# Antibody Fv substitutions against a bacterial multi-ubiquitin domain

## The target and its site

The target is a bacterial multi-ubiquitin domain-containing protein, of which this sequence may represent a single domain.

Target sequence: MTSRDADKGFDIIVNGTNHSVPNDEVSFDQVVDIAYPSGGRGPLITYTVDFYNGAGRPPEGKLTKDQKAKIKDGTVFNVTRTDRS

The site spans strand residues, including Asp11, Thr17 to Ser20, Tyr52 and Val76, and loop residues, including Gly16, Asn53, Glu60, Asp73 and Gly74. The binder is an antibody Fv.

Starting design: VH: DVQLQESGPSLVKPSQTLSLTCSVTGDSVSNNHGSWIRKFPGNRLEYMGYVLSIPNIFYNPSLKSRISITRDTSKNQYYLDLNSVTTEDTATYYCANNLLKYWGQGTLVTVSA VL: DIVLTQSPATLSVTPGNSVSLSCRASQSVGSFLHWYQQKSHESPRLLIKAASRRLSGIPSRFSGSGSGTDFTLSINSVETEDFGMYFCQQGYTTPYTFGGGTKLEIK

Predicted structure:
């Protein structure tokens, strides 16, 4: 098949705001960094990522740290940051 | 070949609830934003809200909790309920999906005594 | 709420001439600005998404440009079927909002 075209882009919604990403998949860490660019990492910091309207099967669920979600225009991510310090 | 069709009453009395149904063919409601938009006399468009899946629902704050948007995946339909209507709710109501790519034909709802 | 201001409110043009329609946002919407056409007694038709991405089936005489707060819909060589209302809509953040529209009419 033809090359991946870097200018195609995909428009996803993260915590109610639209963002463009270059690939048809996004990782847990990409989405967290979009939602909380200064949020940090640590043993008492937890991120929960729920997604909806994805391009994969199932099209919705939770995205865990080592997973990627297949996306399309209009895929929604809800990211929650919890600090238990 | 995606098609949307609004149905419901064309006349509603003040203080009643406006209830509309959107029937969808050629696409599934279960993995798609189902939106409601209305157009007032004078060509003003208002985005009312969407349903995607629980808890992923949005309502325009301008509707002050009078609005409910739901779906039935087995019937492949979206629904709009707008409570306590006034004459200012007179408008053409549209359903749309796929981020407002596909629209129904619209249905005029008149609110009058 | 992000306010979209469309200008002019009415644009009179002779078929064959080119026009530009303006949409200005009260704050940045990035590239998430969409353009719709609505003819009399029809539903809105999405023409351009994300400022410049023309949808399949939309004639190439339609083009969009801009980012941030200033956006333009251009129609090169207007045809008689192009007359009607044009709306911009921001899809950047909820609540999504529409401009007040520009009426394109025959001169």
């Amino acid at each position: 098949m033809t090359s991946r075209d870097a200018d195609k882009g995909f428009d996803i919604i993260v915590n109610g705001t639209n963002h463009s990403v270059p690939n048809d998949e996004v990782s847990f860490d990409q989405v967290v960094d979009i939602a909380y660019p200064s949020g940090g990492r640590g043993p008492l910091i937890t991120y929960t990522v729920d997604f909806y309207n994805g391009a994969g099967r199932p099209p919705e669920g939770k995205l865990t740290k080592d997973q990627k979600a297949k996306i399309k225009d209009g895929t929604v991510f809800n990211v929650t940051r919890t600090d238990r310090s | 070949d995606v098609q949307l069709q609004e149905s419901g009453p064309s006349l509603v009395k003040p203080s009643q609830t406006l209830s509309l149904t959107c029937s969808v063919t050629g696409d599934s409601v279960s993995n798609n934003h189902g939106s409601w938009i209305r157009k007032f006399p004078g060509n003003r468009l208002e985005y009312m809200g969407y349903v995607l899946s629980i808890p992923n629902i949005f309502y325009n704050p301008s509707l002050k909790s009078r609005i409910s948007i739901t779906r039935d995946t087995s019937k492949n339909q979206y629904y709009l309920d707008l409570n306590s209507v006034t004459t200012e709710d007179t408008a053409t109501y549209y359903c749309a999906n796929n981020l407002l790519k596909y629209w129904g034909q619209g249905t005029l709802v008149t609110v009058s005594a | 709420d992000i306010v979209l201001t469309q200008s002019p409110a009415t644009l009179s043009v002779t078929p064959g001439n080119s026009v530009s329609l303006s949409c200005r946002a009260s704050q940045s919407v990035g590239s998430f600005l969409h353009w719709y056409q609505q003819k009399s007694h029809e539903s809105p038709r999405l023409l351009i998404k994300a400022a410049s991405r023309r949808l399949s089936g939309i004639p190439s005489r339609f083009s969009g440009s801009g980012s941030g707060t200033d956006f333009t819909l251009s129609i090169n060589s207007v045809e008689t079927e192009d007359f009607g209302m044009y709306f911009c809509q921001q899809g950047y953040t909820t609540p999504y909002t529409f401009g007040g529209g520009t009426k394109l009419e025959i001169k």

H: and L: mark the binder's heavy and light chains, each numbered sequentially, and unprefixed residues belong to the target. All structures and binding effects are computed with a model, not measured.

Initially, CDR-H2 lies against Tyr52, Asn53, Glu60 and Val76, CDR-L3 follows Gly16 to Asn18, and L:Lys49 and L:Arg53 face the target's aspartates. Each mutant is built on, and compared with, the best design so far.

## CDR-H2, CDR-L3 and CDR-H1

H:L52Y/H:I54V/L:Y92M scores far below the starting design. Originally, H:Leu52 packs against Asn53 and Val76, H:Ile54 grazes Tyr52, and L:Tyr92 rests on Thr17 while pairing its backbone with Asn18. The model cannot place the mutant reliably, so crowding at H:52 and loss of the ring at L:92 are only possible explanations.

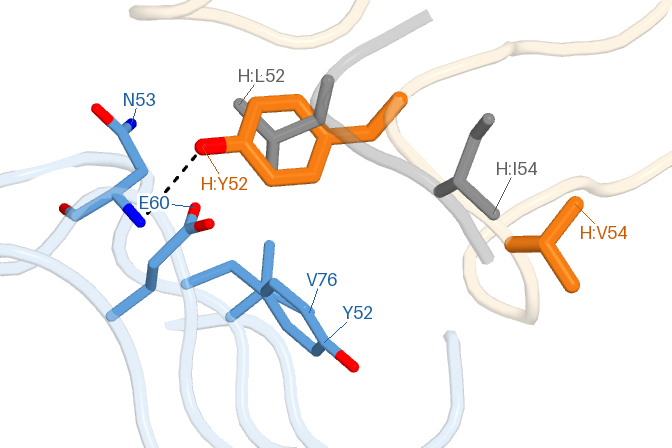
H:L52Y and H:I54V near Tyr52, Asn53, Glu60 and Val76, with old side chains gray, new ones orange and target residues blue. Here and below, any dashes link polar atoms that lie close in one sampled model; some don't hold up in repeat predictions, and the text doesn't count them.

H:P55H/L:G91L/L:Y92V is predicted to impair binding. It replaces a proline that packs on Tyr52 and two residues whose backbones hydrogen-bond to Asn18. Again no dependable pose emerges, leaving the cause unresolved.

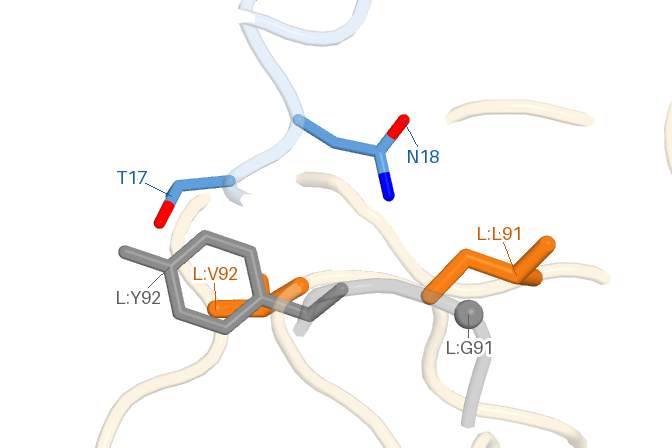
L:Y92V and L:G91L beside Thr17 and Asn18.

H:N32D/L:T94I comes out ahead in the prediction and is carried forward. H:Asp32 only brushes Asn53, as the asparagine did. Whereas L:Thr94 scarcely reached Gly16, L:Ile94 packs against it and forms a backbone-to-backbone hydrogen bond, and neighboring L:Thr93 gains packing and a hydrogen bond with Thr17. Glycine leaves its backbone exposed for a nonpolar side chain to cover, which may outweigh the contacts H:Asn31 loses with Asn53 and Gly54.

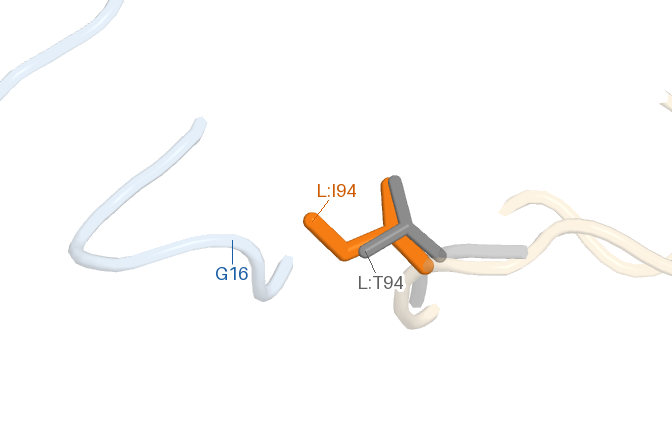
L:T94I next to Gly16.

H:H33M/H:N56P/L:G91V is more likely to bind, by the model, and all three substitutions are kept. H:Met33 lightly touches Ile13, Gly74 and Val76, much like the histidine. H:Pro56 preserves packing on Tyr52, L:Val91 preserves the backbone bond to Asn18, and H:Leu99 in CDR-H3 now packs on Asp73. With contacts so similar, a less polar surface or stiffer loops may account for the gain.

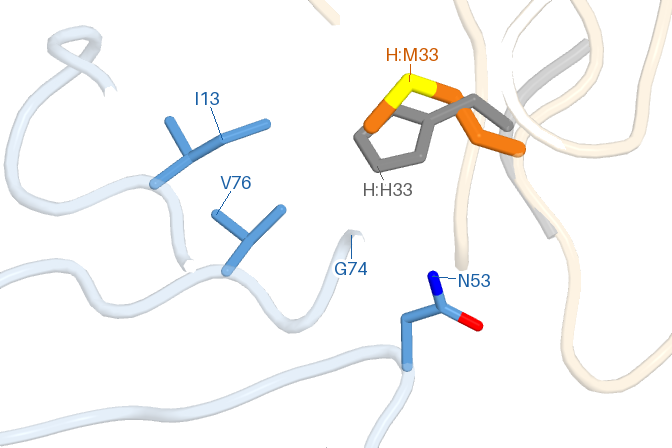
H:H33M with Ile13, Asn53, Gly74 and Val76.

## CDR-L1 and CDR-L2

H:P55F/L:F32A comes out behind in the prediction. H:Phe55 packs on Tyr52, which the proline by now only grazes. However, L:Phe32 covered Asp11, Asn18 and His19, and alanine hardly reaches Asn18. The pose shifts, adding packing on Ile13 and Asp11 but breaking CDR-L3 hydrogen bonds to Gly16, Thr17 and Asn18. The L:Phe32 ring may help hold that loop in register.

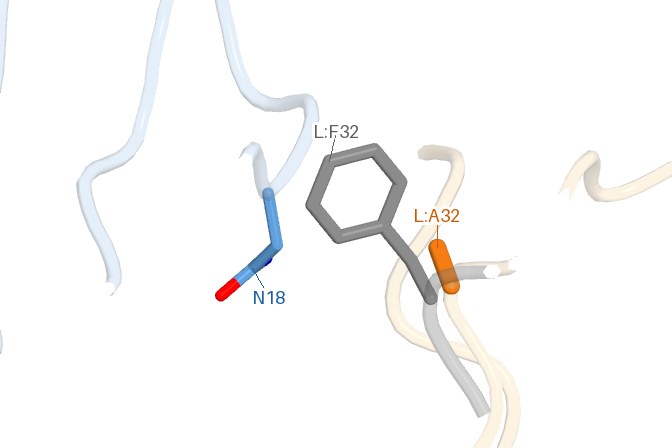
L:F32A near Asn18, with the old binder laid onto the new pose.

H:D32E/L:F32I is predicted to be severely damaging and yields no trustworthy pose. It lengthens an acidic residue that just touches Asn53 and exchanges the flat ring over Asp11, Asn18 and His19 for a branched chain. This again suggests a preference for the ring, although the glutamate could contribute.

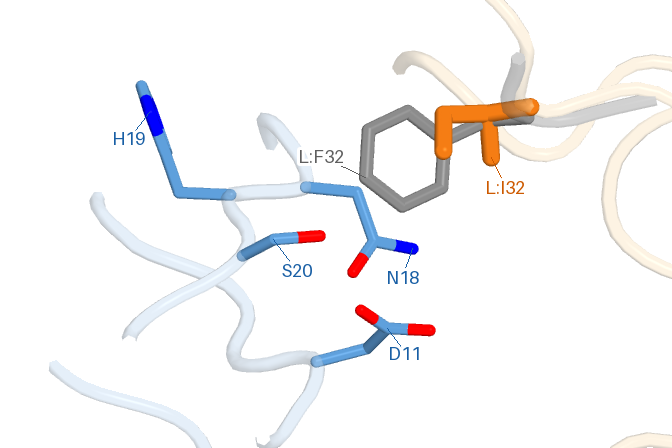
L:F32I with Asp11, Asn18, His19 and Ser20, the mutant laid onto the earlier design's pose.

L:G30S/L:R53K is predicted to improve binding and becomes the best design so far. Neither glycine nor serine at L:30 makes a steady target contact. L:Lys53 keeps the arginine's packing on Lys8 but lacks its salt bridge to Asp11, so the contacts do not explain the gain.

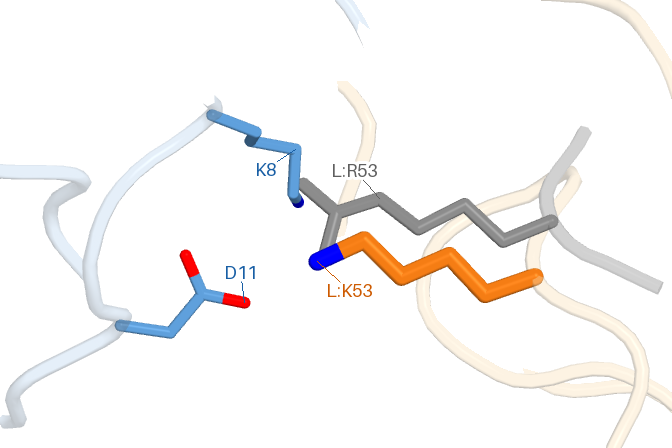
L:R53K near Lys8 and Asp11.

## CDR-H2 and the light-chain contacts

H:S53E/L:Y92K is less likely to bind, by the model. H:Ser53 packed on Tyr52 and hydrogen-bonded to Glu60, whereas glutamate puts a negative charge beside that carboxylate. L:Lys92 retains the tyrosine's contacts and adds a hydrogen bond to the Asn18 backbone, while L:Phe32 gains packing on Ser20. Repulsion at Glu60 is therefore the more plausible cause.

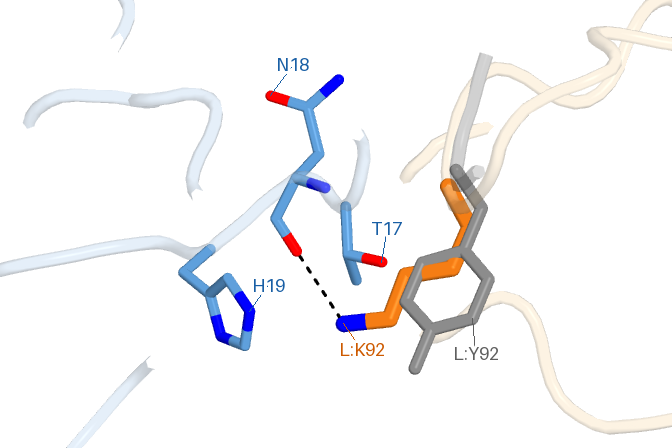
L:Y92K alongside Thr17, Asn18 and His19.

H:P55G/L:Y92D falls far behind in the prediction, and its placement is uncertain. The proline had little contact with Tyr52 to lose, though glycine may loosen the loop. At L:92, a short, charged aspartate is probably a poor replacement for a ring packed on Thr17.

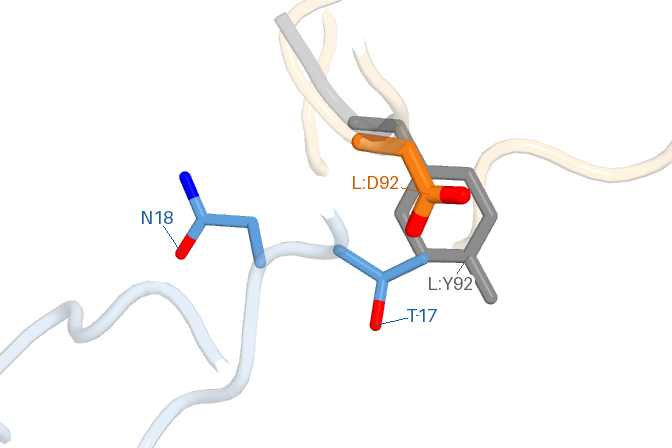
L:Y92D beside Thr17 and Asn18.

H:I54P/H:I57T/L:K53R scores below the best design so far. Unlike the isoleucine, H:Pro54 packs on Tyr52 and Glu60, but the H:Ser53 hydrogen bond to Glu60 disappears. H:57 makes no steady contact in either form, and L:Arg53 trades packing on Lys8 for the Asp11 salt bridge. These mixed changes point to no single cause.

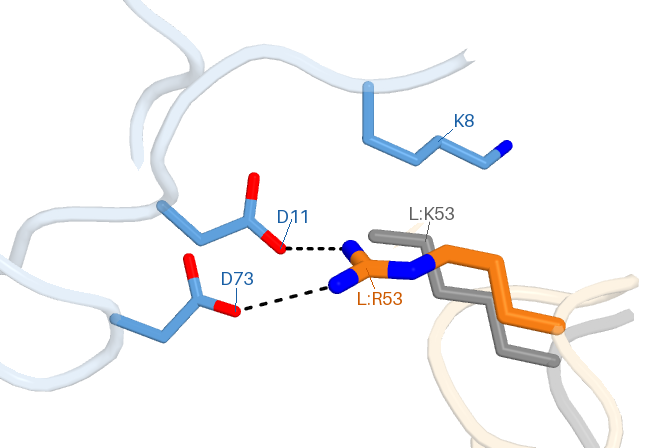
L:K53R among Lys8, Asp11 and Asp73.

H:Y50W/H:S53H/L:T93S is predicted to impair binding sharply. H:Trp50 merely grazes Val76, where the tyrosine had no steady contact. H:His53 packs on Glu60 but gives up the serine's hydrogen bond and Tyr52 contact. L:Ser93 loses both packing and hydrogen bonding to Thr17, suggesting that threonine's methyl group helps seat its hydroxyl.

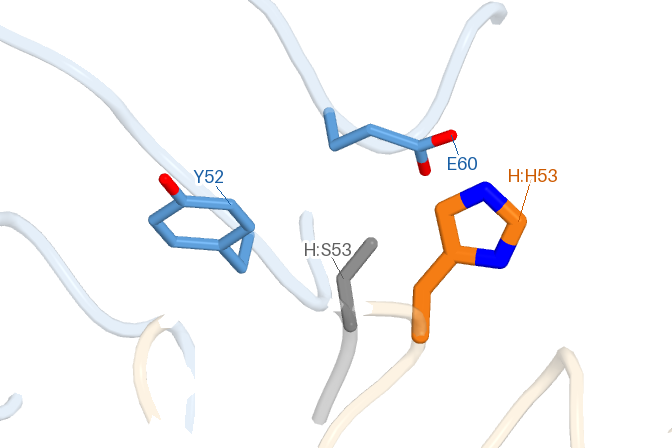
H:S53H near Tyr52 and Glu60.

H:P56Y/L:I94T scores far below the best design so far. H:Tyr56 extends the proline's packing from Tyr52 to Val76 and Asn78, while L:Thr94 keeps the backbone bond to Gly16 but no longer packs there. The broader heavy-chain contact apparently cannot offset losing the isoleucine's cover, the proline's rigidity, or both.

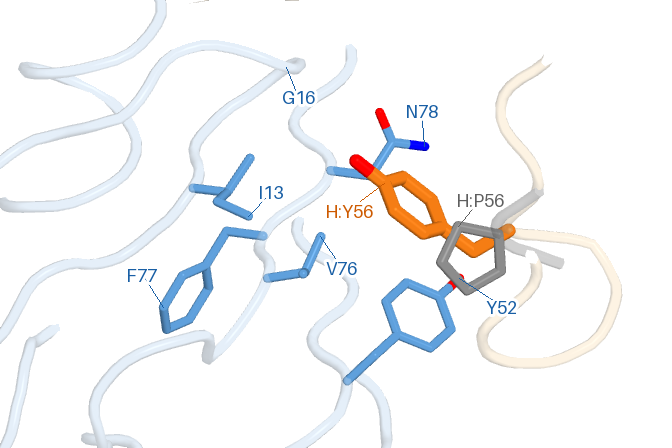
H:P56Y with Ile13, Gly16, Tyr52, Val76, Phe77 and Asn78.

H:L52G/H:S53D/L:K53R is much less likely to bind, by the model. Glycine removes the leucine's packing on Tyr52, Asn53 and Val76, and aspartate forfeits the serine's contacts with Tyr52 and Glu60. The pose shifts and H:Leu99 leaves Gly74, while L:Arg53 exchanges Lys8 for packing on Arg4 and a salt bridge to Asp11. Losing the CDR-H2 foothold probably dominates.

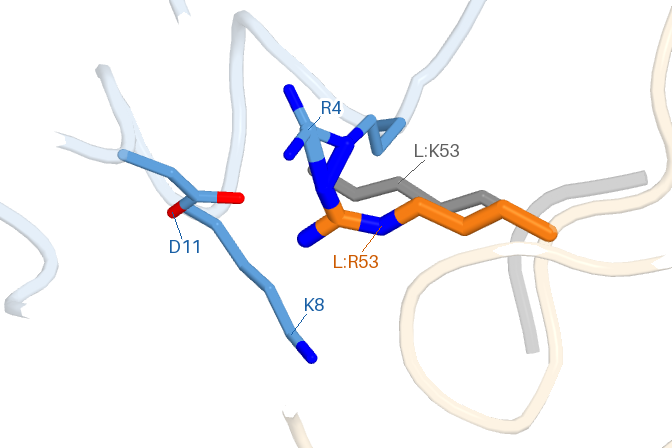
L:K53R near Arg4, Lys8 and Asp11.

L:A50L/L:Y92T is predicted to be strongly damaging, with no reliable pose. Leucine adds nonpolar bulk where L:Ala50 just touches the charged Lys8 and Asp11, and threonine may be too short to reproduce the tyrosine's packing on Thr17. Either could be responsible.

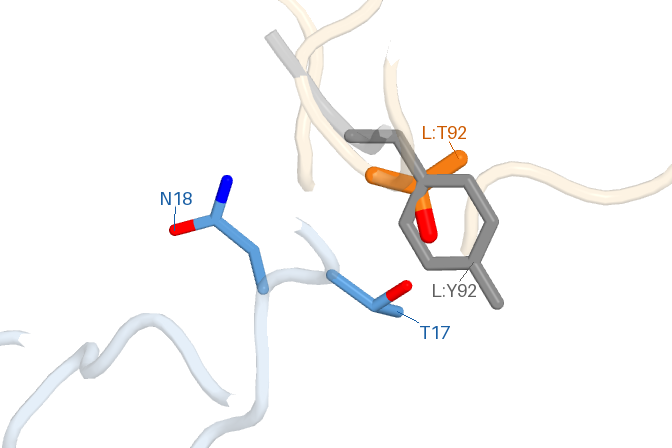
L:Y92T beside Thr17 and Asn18.

H:I54P/H:P55G is predicted to be advantageous and is adopted. H:Pro54 packs on Glu60, where the isoleucine had no steady contact, and H:Gly55 brushes Tyr52 as the proline did. The H:Ser53 hydrogen bond to Glu60 is lost, so it appears dispensable. Each substitution appeared earlier in a lower-scoring mutant, and together they may let the loop turn more favorably.

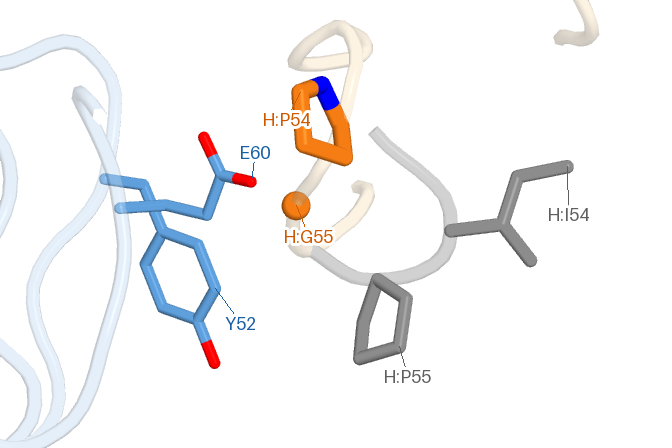
H:I54P and H:P55G near Tyr52 and Glu60, with the old binder laid onto the new pose.

## The resulting interface

The best design overall carries H:N32D/H:H33M/H:I54P/H:P55G/H:N56P and L:G30S/L:R53K/L:G91V/L:T94I. It scores far above the start, with a confidently predicted interface.

Final design: VH: DVQLQESGPSLVKPSQTLSLTCSVTGDSVSNDMGSWIRKFPGNRLEYMGYVLSPGPIFYNPSLKSRISITRDTSKNQYYLDLNSVTTEDTATYYCANNLLKYWGQGTLVTVSA VL: DIVLTQSPATLSVTPGNSVSLSCRASQSVSSFLHWYQQKSHESPRLLIKAASKRLSGIPSRFSGSGSGTDFTLSINSVETEDFGMYFCQQVYTIPYTFGGGTKLEIK

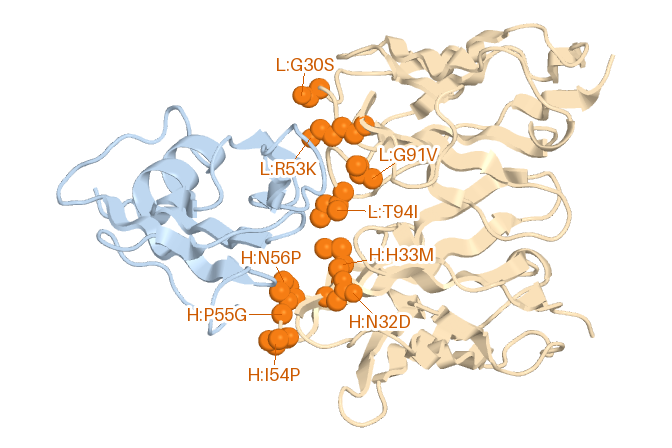
The whole final complex, with the target pale blue, the binder pale orange and side chains that differ from the start as orange spheres.

Because substitutions always came in groups, preferences at single positions remain inferences. Along Gly16 to Asn18, the predictions favor backbone hydrogen bonds from L:91 to L:94, supported by threonine at L:93 and nonpolar isoleucine at L:94. L:92 needs to pack on Thr17, as tyrosine does and lysine can. An aromatic ring at L:32 suits the surface from Asp11 to Ser20.

On the heavy chain, they favor leucine at H:52 against Asn53 and Val76, small neutral serine at H:53, and a Pro-Gly-Pro segment at H:54 to H:56 against Glu60 and Tyr52. H:Asn31 hydrogen-bonds to Gly54 and Lys72, and H:Leu99 covers Asp73 and Gly74. Positive charges complete the modelled interface, with L:Lys49 paired to Asp73 and L:Lys53 now paired to Asp7.

The predictions disfavor acidic residues at H:53 near Glu60, removal of the L:Phe32 ring, short side chains at L:92, and sacrificing the packing of H:Leu52, L:Thr93 or L:Ile94 for contacts elsewhere.